The target is 1-acyl-sn-glycerol-3-phosphate acyltransferase from Streptosporangiales.

Target sequence: MNGALLRRYLWRTAFACNGGLRVEGTVPDGPCVVVANHSSHADTAALLAALPARRRPVVAAAADYWFAGPLRSLVCRTLVAGFPVRRGGGGSADLAHAVRLLEGGRIVVVFPEGTRSRDGRVGAFRSGAARVAEKAGVPIQPVTIQGTSEVLPVHGRVRRGQVLVRFNRPVHDLESAHDLIEADIS

Starting binder: DDELDELLRIARDNLRRAQRALRRSDGSPEGRRRALHTFLFDLAVDIFYDFARRDGGDPSSPFAFFFD

Predicted structure:
């Protein structure tokens, strides 16, 4: 609880000091699966700055990378509230873990493209986020993130710039989520 | 250990920035608190971004999605 408040404060302050963070739409009030477009590592930070701390949001993080050693694990757990998900197949166990987090009243964040976009367009969404939401009985919360690729490009240093996080209407399918996010970006 | 060396480099660079900010401040308790606040926040940000970039690649992301 206190960690989620401190983490939100960290990232809100970081963006405020680096060009600003604008949040539009209605933040979610209950547990949900947040799905967002992904173009920058700053996307995770932007979502943590915008999401309600009382829902103790957690981020699906690559187990093979972030949880390979104690230092990376500490950074992931403390700075971005990451929990381990296996990129190469953790199947039903990883899905069940995400469902338990949602049943505990938390928000679970997923980047369903599986990669960062290089051209700014929204790629195809993998189906796993919808399966998690369905099994947990929670909505999908589409979120559009803009400006992060300019703040933290794939290559290069952190730059000043404004970031926008827009909460779209909740939905119950990934096609609707994709369309809402794509409409915001295009 | 490359990760530890890089962490120490980030910490050193952030400390130098905080020291420069303190020298430019008026020395007040508010100025000192602001410099410390900036140091801690910049350190956290730089550590996270550096570690996130070390995952093997462009355009991969170390933030995962669920497979079927």
């Amino acid at each position: 609880m206190n960690g989620a408040l401190l983490r939100r404060y960290l990232w809100r302050t970081a963006f405020a000091c680096n060009g600003g963070l604008r949040v539009e739409g209605t933040v979610p009030d209950g547990p949900c699966v947040v799905v967002a477009n992904h173009s920058s590592h700053a996307d995770t930070a932007a979502l943590l700055a915008a999401l309600p701390a009382r829902r103790r949001p957690v981020v699906a993080a690559a187990a093979d990378y972030w949880f390979a050693g104690p230092l990376r694990s500490l950074v992931c757990r403390t700075l971005v509230a990451g929990f381990p998900v296996r990129r190469g197949g953790g199947g039903s166990a990883d899905l069940a873990h995400a469902v338990r987090l949602l049943e505990g009243g938390r928000i679970v964040v997923v980047f369903p493209e599986g990669t960062r976009s290089r051209d700014g367009r929204v790629g195809a969404f993998r189906s796993g986020a919808a399966r998690v939401a369905e099994k947990a009985g929670v909505p999908i919360q589409p979120v559009t993130i803009q400006g992060t690729s300019e703040v933290l490009p794939v290559h290069g240093r952190v730059r000043r710039g404004q970031v926008l996080v827009r909460f779209n209407r909740p939905v119950h399918d990934l096609e609707s989520a994709h369309d809402l996010i794509e409409a915001d970006i295009s | 250990d490359d990760e530890l060396d890089e962490l120490l480099r980030i910490a050193r660079d952030n400390l130098r920035r905080a020291q420069r900010a303190l020298r430019r401040s008026d020395g007040s308790p508010e100025g000192r608190r602001r410099a410390l606040h900036t140091f801690l926040f910049d350190l956290a940000v730089d550590i996270f971004y550096d570690f996130a970039r070390r995952d093997g690649g462009d355009p991969s992301s170390p933030f995962a999605f669920f497979f079927d």

All structures and binding changes here are computed predictions, unconfirmed by measurement.

In the binder's loop, D55 packs against target Y65 and forms a salt bridge with target R87, while S60 hydrogen-bonds through its backbone to target R116. What does D55Y/S60G do?

Prediction: The variant ranks higher and becomes the parent sequence. Y55 packs against and hydrogen-bonds to both target residues, and G60 keeps its backbone bond. The ring's broader surface may help, though glycine's flexibility could also contribute.

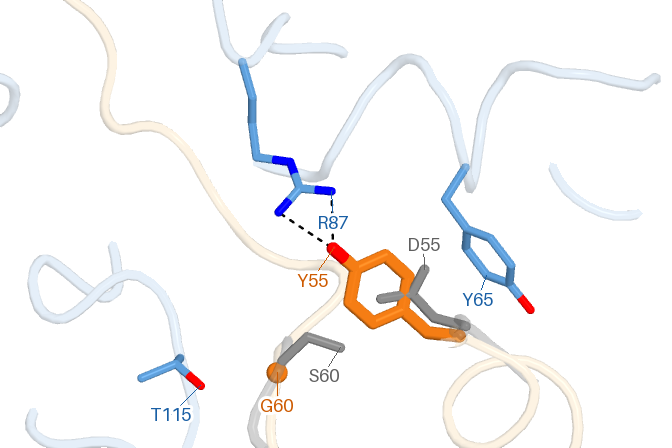
D55Y/S60G near target Y65, R87 and T115, with old side chains gray, new ones orange and target residues blue. Dashes in these pictures mark polar contacts in a single prediction; only those that persist from model to model count as bonds in the text.

Binder L7 rests on target L71, binder R54 grazes target Y65, and binder S61 hydrogen-bonds to target H38 and contacts T115. How does L7Y/R54E/S61P fare?

Prediction: It comes out far behind, with no reliable binding mode. Proline lacks serine's hydroxyl and constrains the loop, but any of the three changes could be responsible.

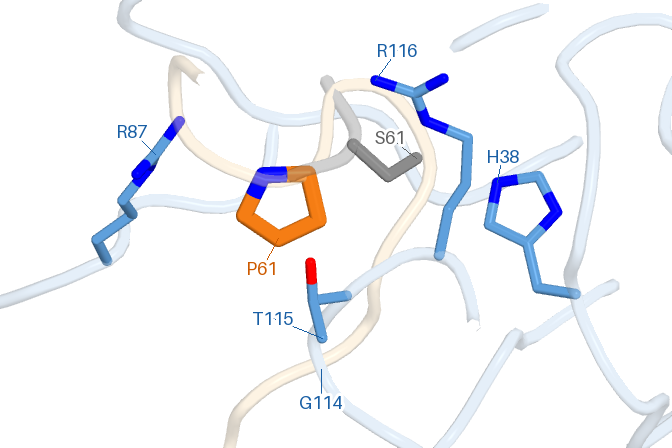
S61P beside target H38, T115 and R116.

Binder loop residue F65 lies against target V85. What happens with F65L?

Prediction: The variant ranks about level, and the parent stays. Leucine touches target A60 and A61 as well as V85, so a ring seems unnecessary here.

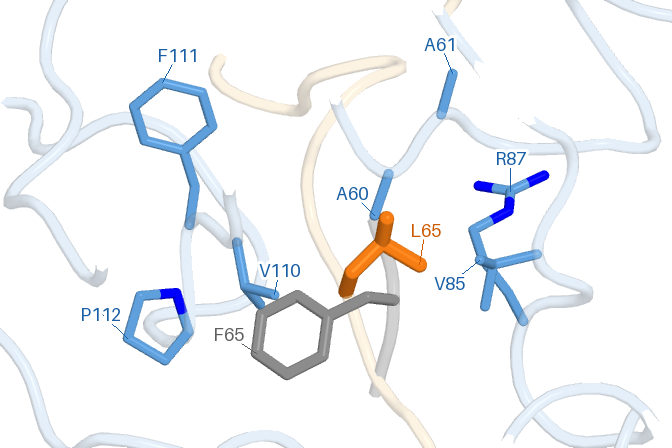
F65L with target A60, A61 and V85.

Binder L4 brushes target L71, and binder A52 fits against target H41 and W66. Binder F63 sits among target T44, V59, A61, W66, V80 and F111. Where does L4N/A52V/F63N land?

Prediction: It ranks far lower, and its placement is uncertain. A polar amide probably suits the largely hydrophobic pocket of F63 poorly, although valine might also crowd position 52.

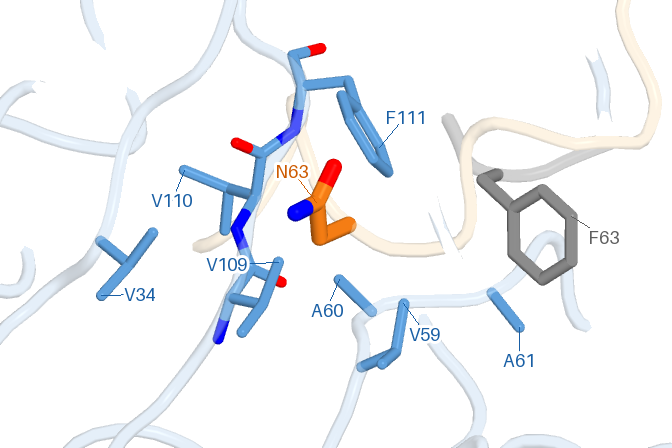
F63N overlaid on the parent's pose, near target V59, A61 and F111.

Binder F48, on the second helix, packs against target W11, W66 and V80. Binder F63 fills its pocket, and binder F67 contacts target V85, R87, D94 and R131. What about F48L/F63I/F67Y?

Prediction: This variant falls far behind and finds no dependable pose. Leucine and isoleucine are hydrophobic too, so size and shape may matter, but the changes cannot be separated.

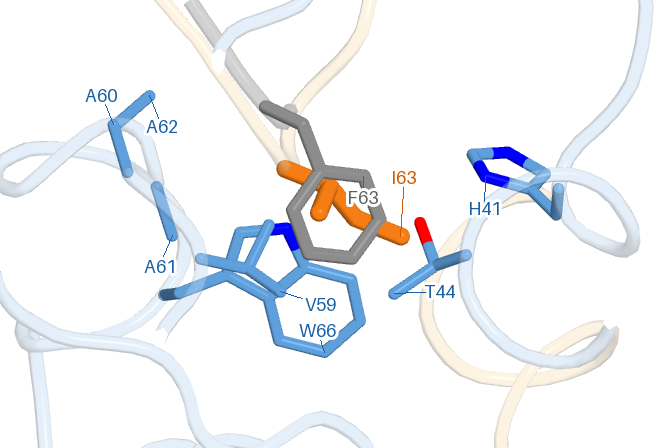
F63I among target T44, V59, A61 and W66.

Binder P62 nestles against target H41, Y65 and W66, with backbone bonds to target A62 and W66. Binder F66 lies on target G114 and R126. What follows from P62Q/F66W?

Prediction: It ranks lower. Q62 gains a hydrogen bond to target H41 but loses the one to target W66, and the new tryptophan only skims target V85 and R126. Binder D58 and P59 also lose backbone bonds, suggesting a disturbed loop.

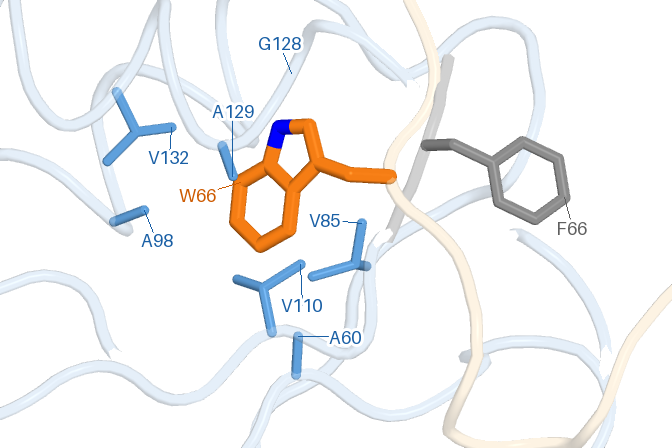
F66W near target A60, V85 and V110.

Binder A52 meets target H41 and W66, binder F65 meets target V85, and binder F67 touches target V85, R87, D94 and R131. How does A52N/F65Y/F67M compare?

Prediction: The variant comes out behind. N52 keeps alanine's contacts, while the new tyrosine hydrogen-bonds to target R126 and M67 shifts to target G88. Binder V45 and F48 lose contact with target W11 and W66, respectively, which may outweigh the new bond.

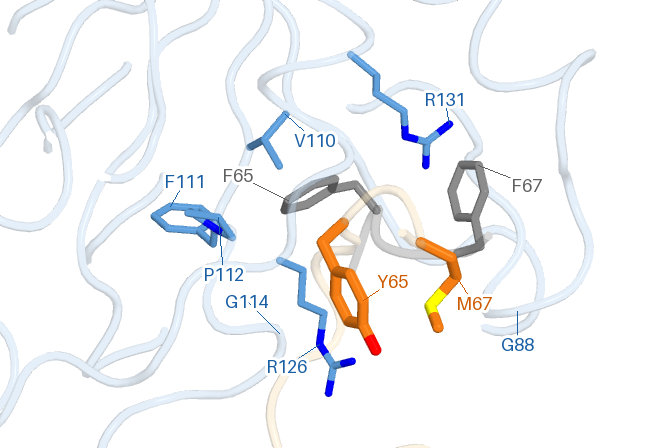
F65Y/F67M with target G88, G114, R126 and R131.

On the binder's first helix, E3 packs against target R72 and forms a salt bridge with it. Does E3D make a difference?

Prediction: It comes out ahead and is the new parent sequence. Aspartate keeps both interactions, and binder H37 gains a hydrogen bond to target Y9. The shorter side chain may seat the binder slightly differently, but the local contacts do not explain the gain.

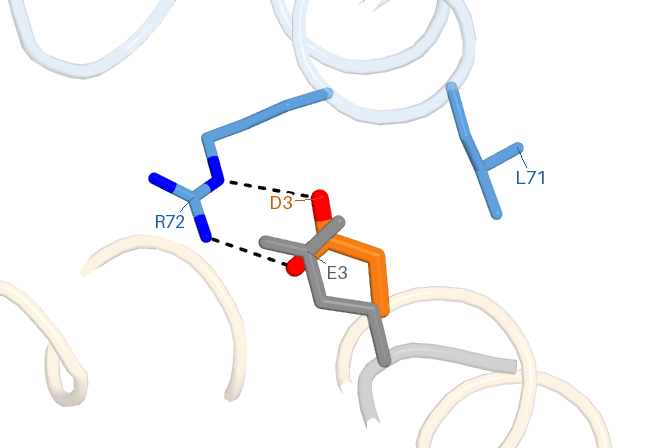
E3D beside target L71 and R72.

Binder F48 touches target W11, W66 and V80, and binder R53 hydrogen-bonds to the backbone of target P153 and G156. What is the effect of F48L/R53N?

Prediction: The variant ranks far lower. L48 retains only target W11, and N53 bonds to target H41 instead. Binder F41 moves off target Y9 and L10, suggesting that the shorter side chains let the helix slip.

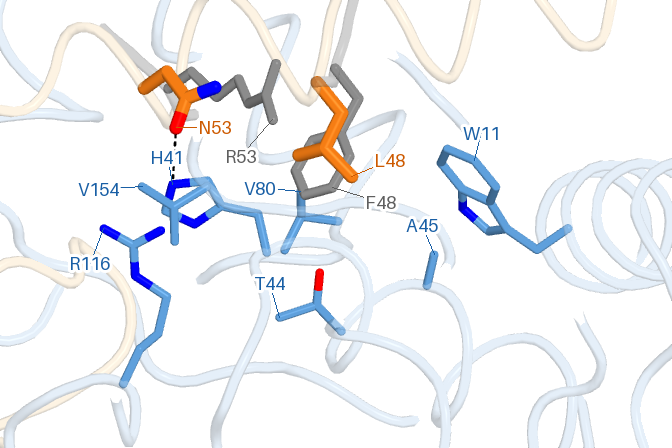
F48L/R53N near target W11, H41 and V80.

Binder V45 shares target W11 with binder F48, while binder F66 leans on target R126. How does V45A/F48S/F66L do?

Prediction: It ends up far behind, without a trustworthy pose. Shrinking both helix residues plausibly leaves target W11 poorly covered, though the loop change may add to the loss.

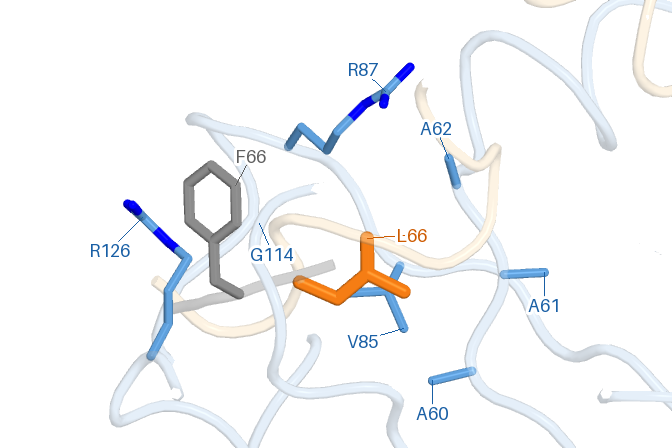
F66L near target V85, G114 and R126.

The ring of binder F48 spans target W11, W66 and V80. What does F48S do alone?

Prediction: It ranks far lower. Serine touches only target W11, so this change suffices for a large predicted loss, probably by leaving a hydrophobic hollow unfilled.

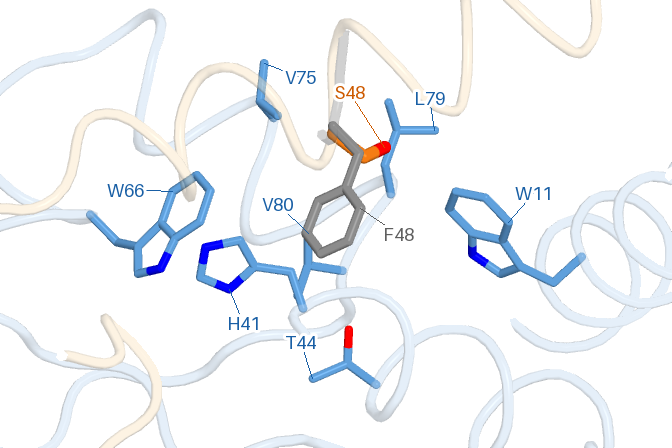
F48S with target W11, W66 and V80.

And how does F48I fare at the same site, between target W11, W66 and V80?

Prediction: This variant also comes out far behind. Isoleucine reaches target W11, L79 and V80 but misses W66. Every replacement tried alone loses that tryptophan, suggesting that the site needs a ring's reach as well as hydrophobicity.

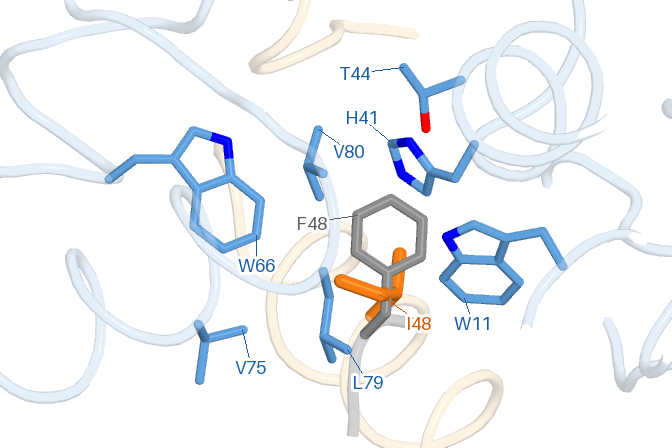
F48I with target W11, W66, L79 and V80.

Binder F41, on the second helix, covers target Y9, L10 and T13. Binder F65 now contacts target R87 and V110 and pairs its backbone with target F111. Binder D68 makes a backbone bond to target R131. What comes of F41I/F65L/D68N?

Prediction: It ranks higher and takes over as the parent sequence. I41 packs on target L10, T13 and A14, while binder H37 settles against target Y9. L65 keeps the backbone pairing and nests among target A60, A61, A62, V85 and R87; N68 makes only glancing contact. The smaller hydrophobic residues may fit more snugly, but F65L alone was neutral in an earlier parent, and no single change can take the credit.

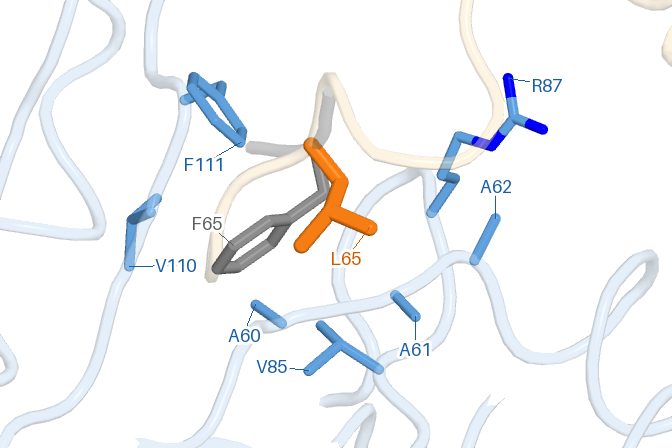
F65L among target A60, A61, V85 and F111.

Binder F66 rests on target G114 and R126. What happens with F66D?

Prediction: The ranking is essentially unchanged, so the parent stays. Aspartate still touches target R126 and hydrogen-bonds to the backbone of target G128, perhaps making up for the lost packing.

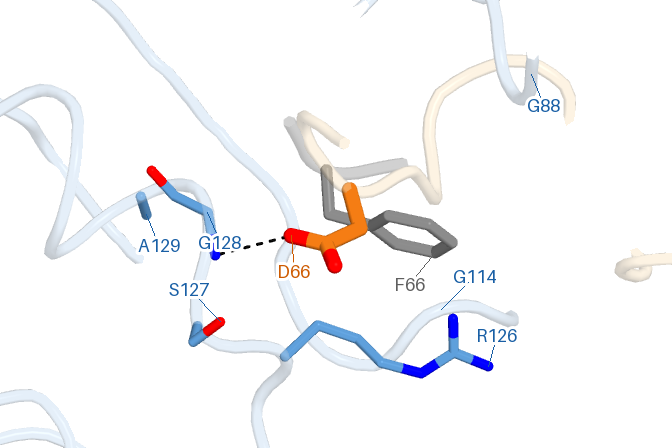
F66D beside target G114, R126 and G128.

Binder R54 sits close to target R72, another positive charge. How does R54S compare?

Prediction: It comes out about even and is not kept. Serine only brushes target Y65, and binder G60 loses a backbone bond to target T115. Any repulsion may be mild, or its relief offset by that loss.

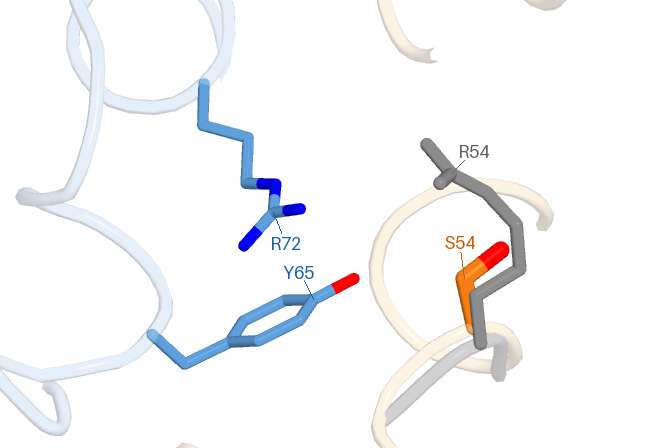
R54S near target Y65 and R72.

Binder R24, on the first helix, has no lasting contact with the target. What does R24A do?

Prediction: The variant ties with the parent, which is retained. Alanine makes no lasting contact either, as expected for a position away from the interface.

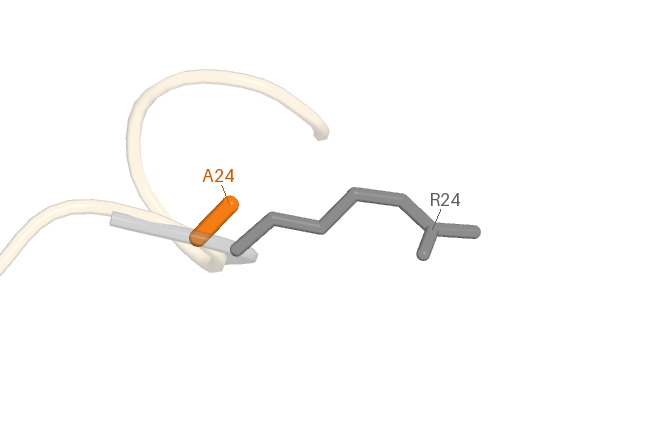
R24A, with no target residue close enough to draw.

The best design carries E3D/F41I/D55Y/S60G/F65L/D68N. It ranks far higher than the start, with a confidently predicted interface.

Final binder: DDDLDELLRIARDNLRRAQRALRRSDGSPEGRRRALHTFLIDLAVDIFYDFARRYGGDPGSPFALFFN

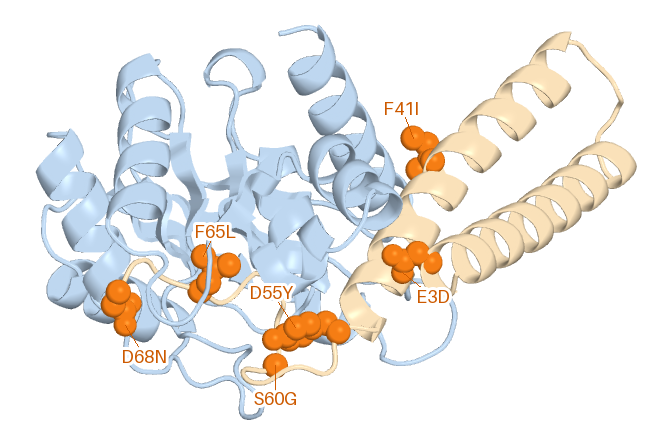
The final complex, with the target pale blue, the binder pale orange and the changed side chains as orange spheres.

The predictions favor a binder that covers this target's hydrophobic surfaces with well-fitted side chains. The clearest requirement is binder F48, spanning target W11, W66 and V80. Binder F63 fills the adjoining pocket and is probably worth keeping, as are the small A52, the rigid P62 and the hydroxyl of S61, though these were only changed in combination.

Around that core, the predictions favor aspartate at binder position 3, facing target R72. Within combined changes, they also favor tyrosine at 55 against target Y65 and R87, glycine at 60, isoleucine at 41, leucine at 65 and asparagine at 68. Binder positions 24, 54 and 66 tolerate alanine, serine and aspartate, respectively. They argue against smaller side chains at 48, even hydrophobic ones, and against giving up established packing for a new hydrogen bond near the core.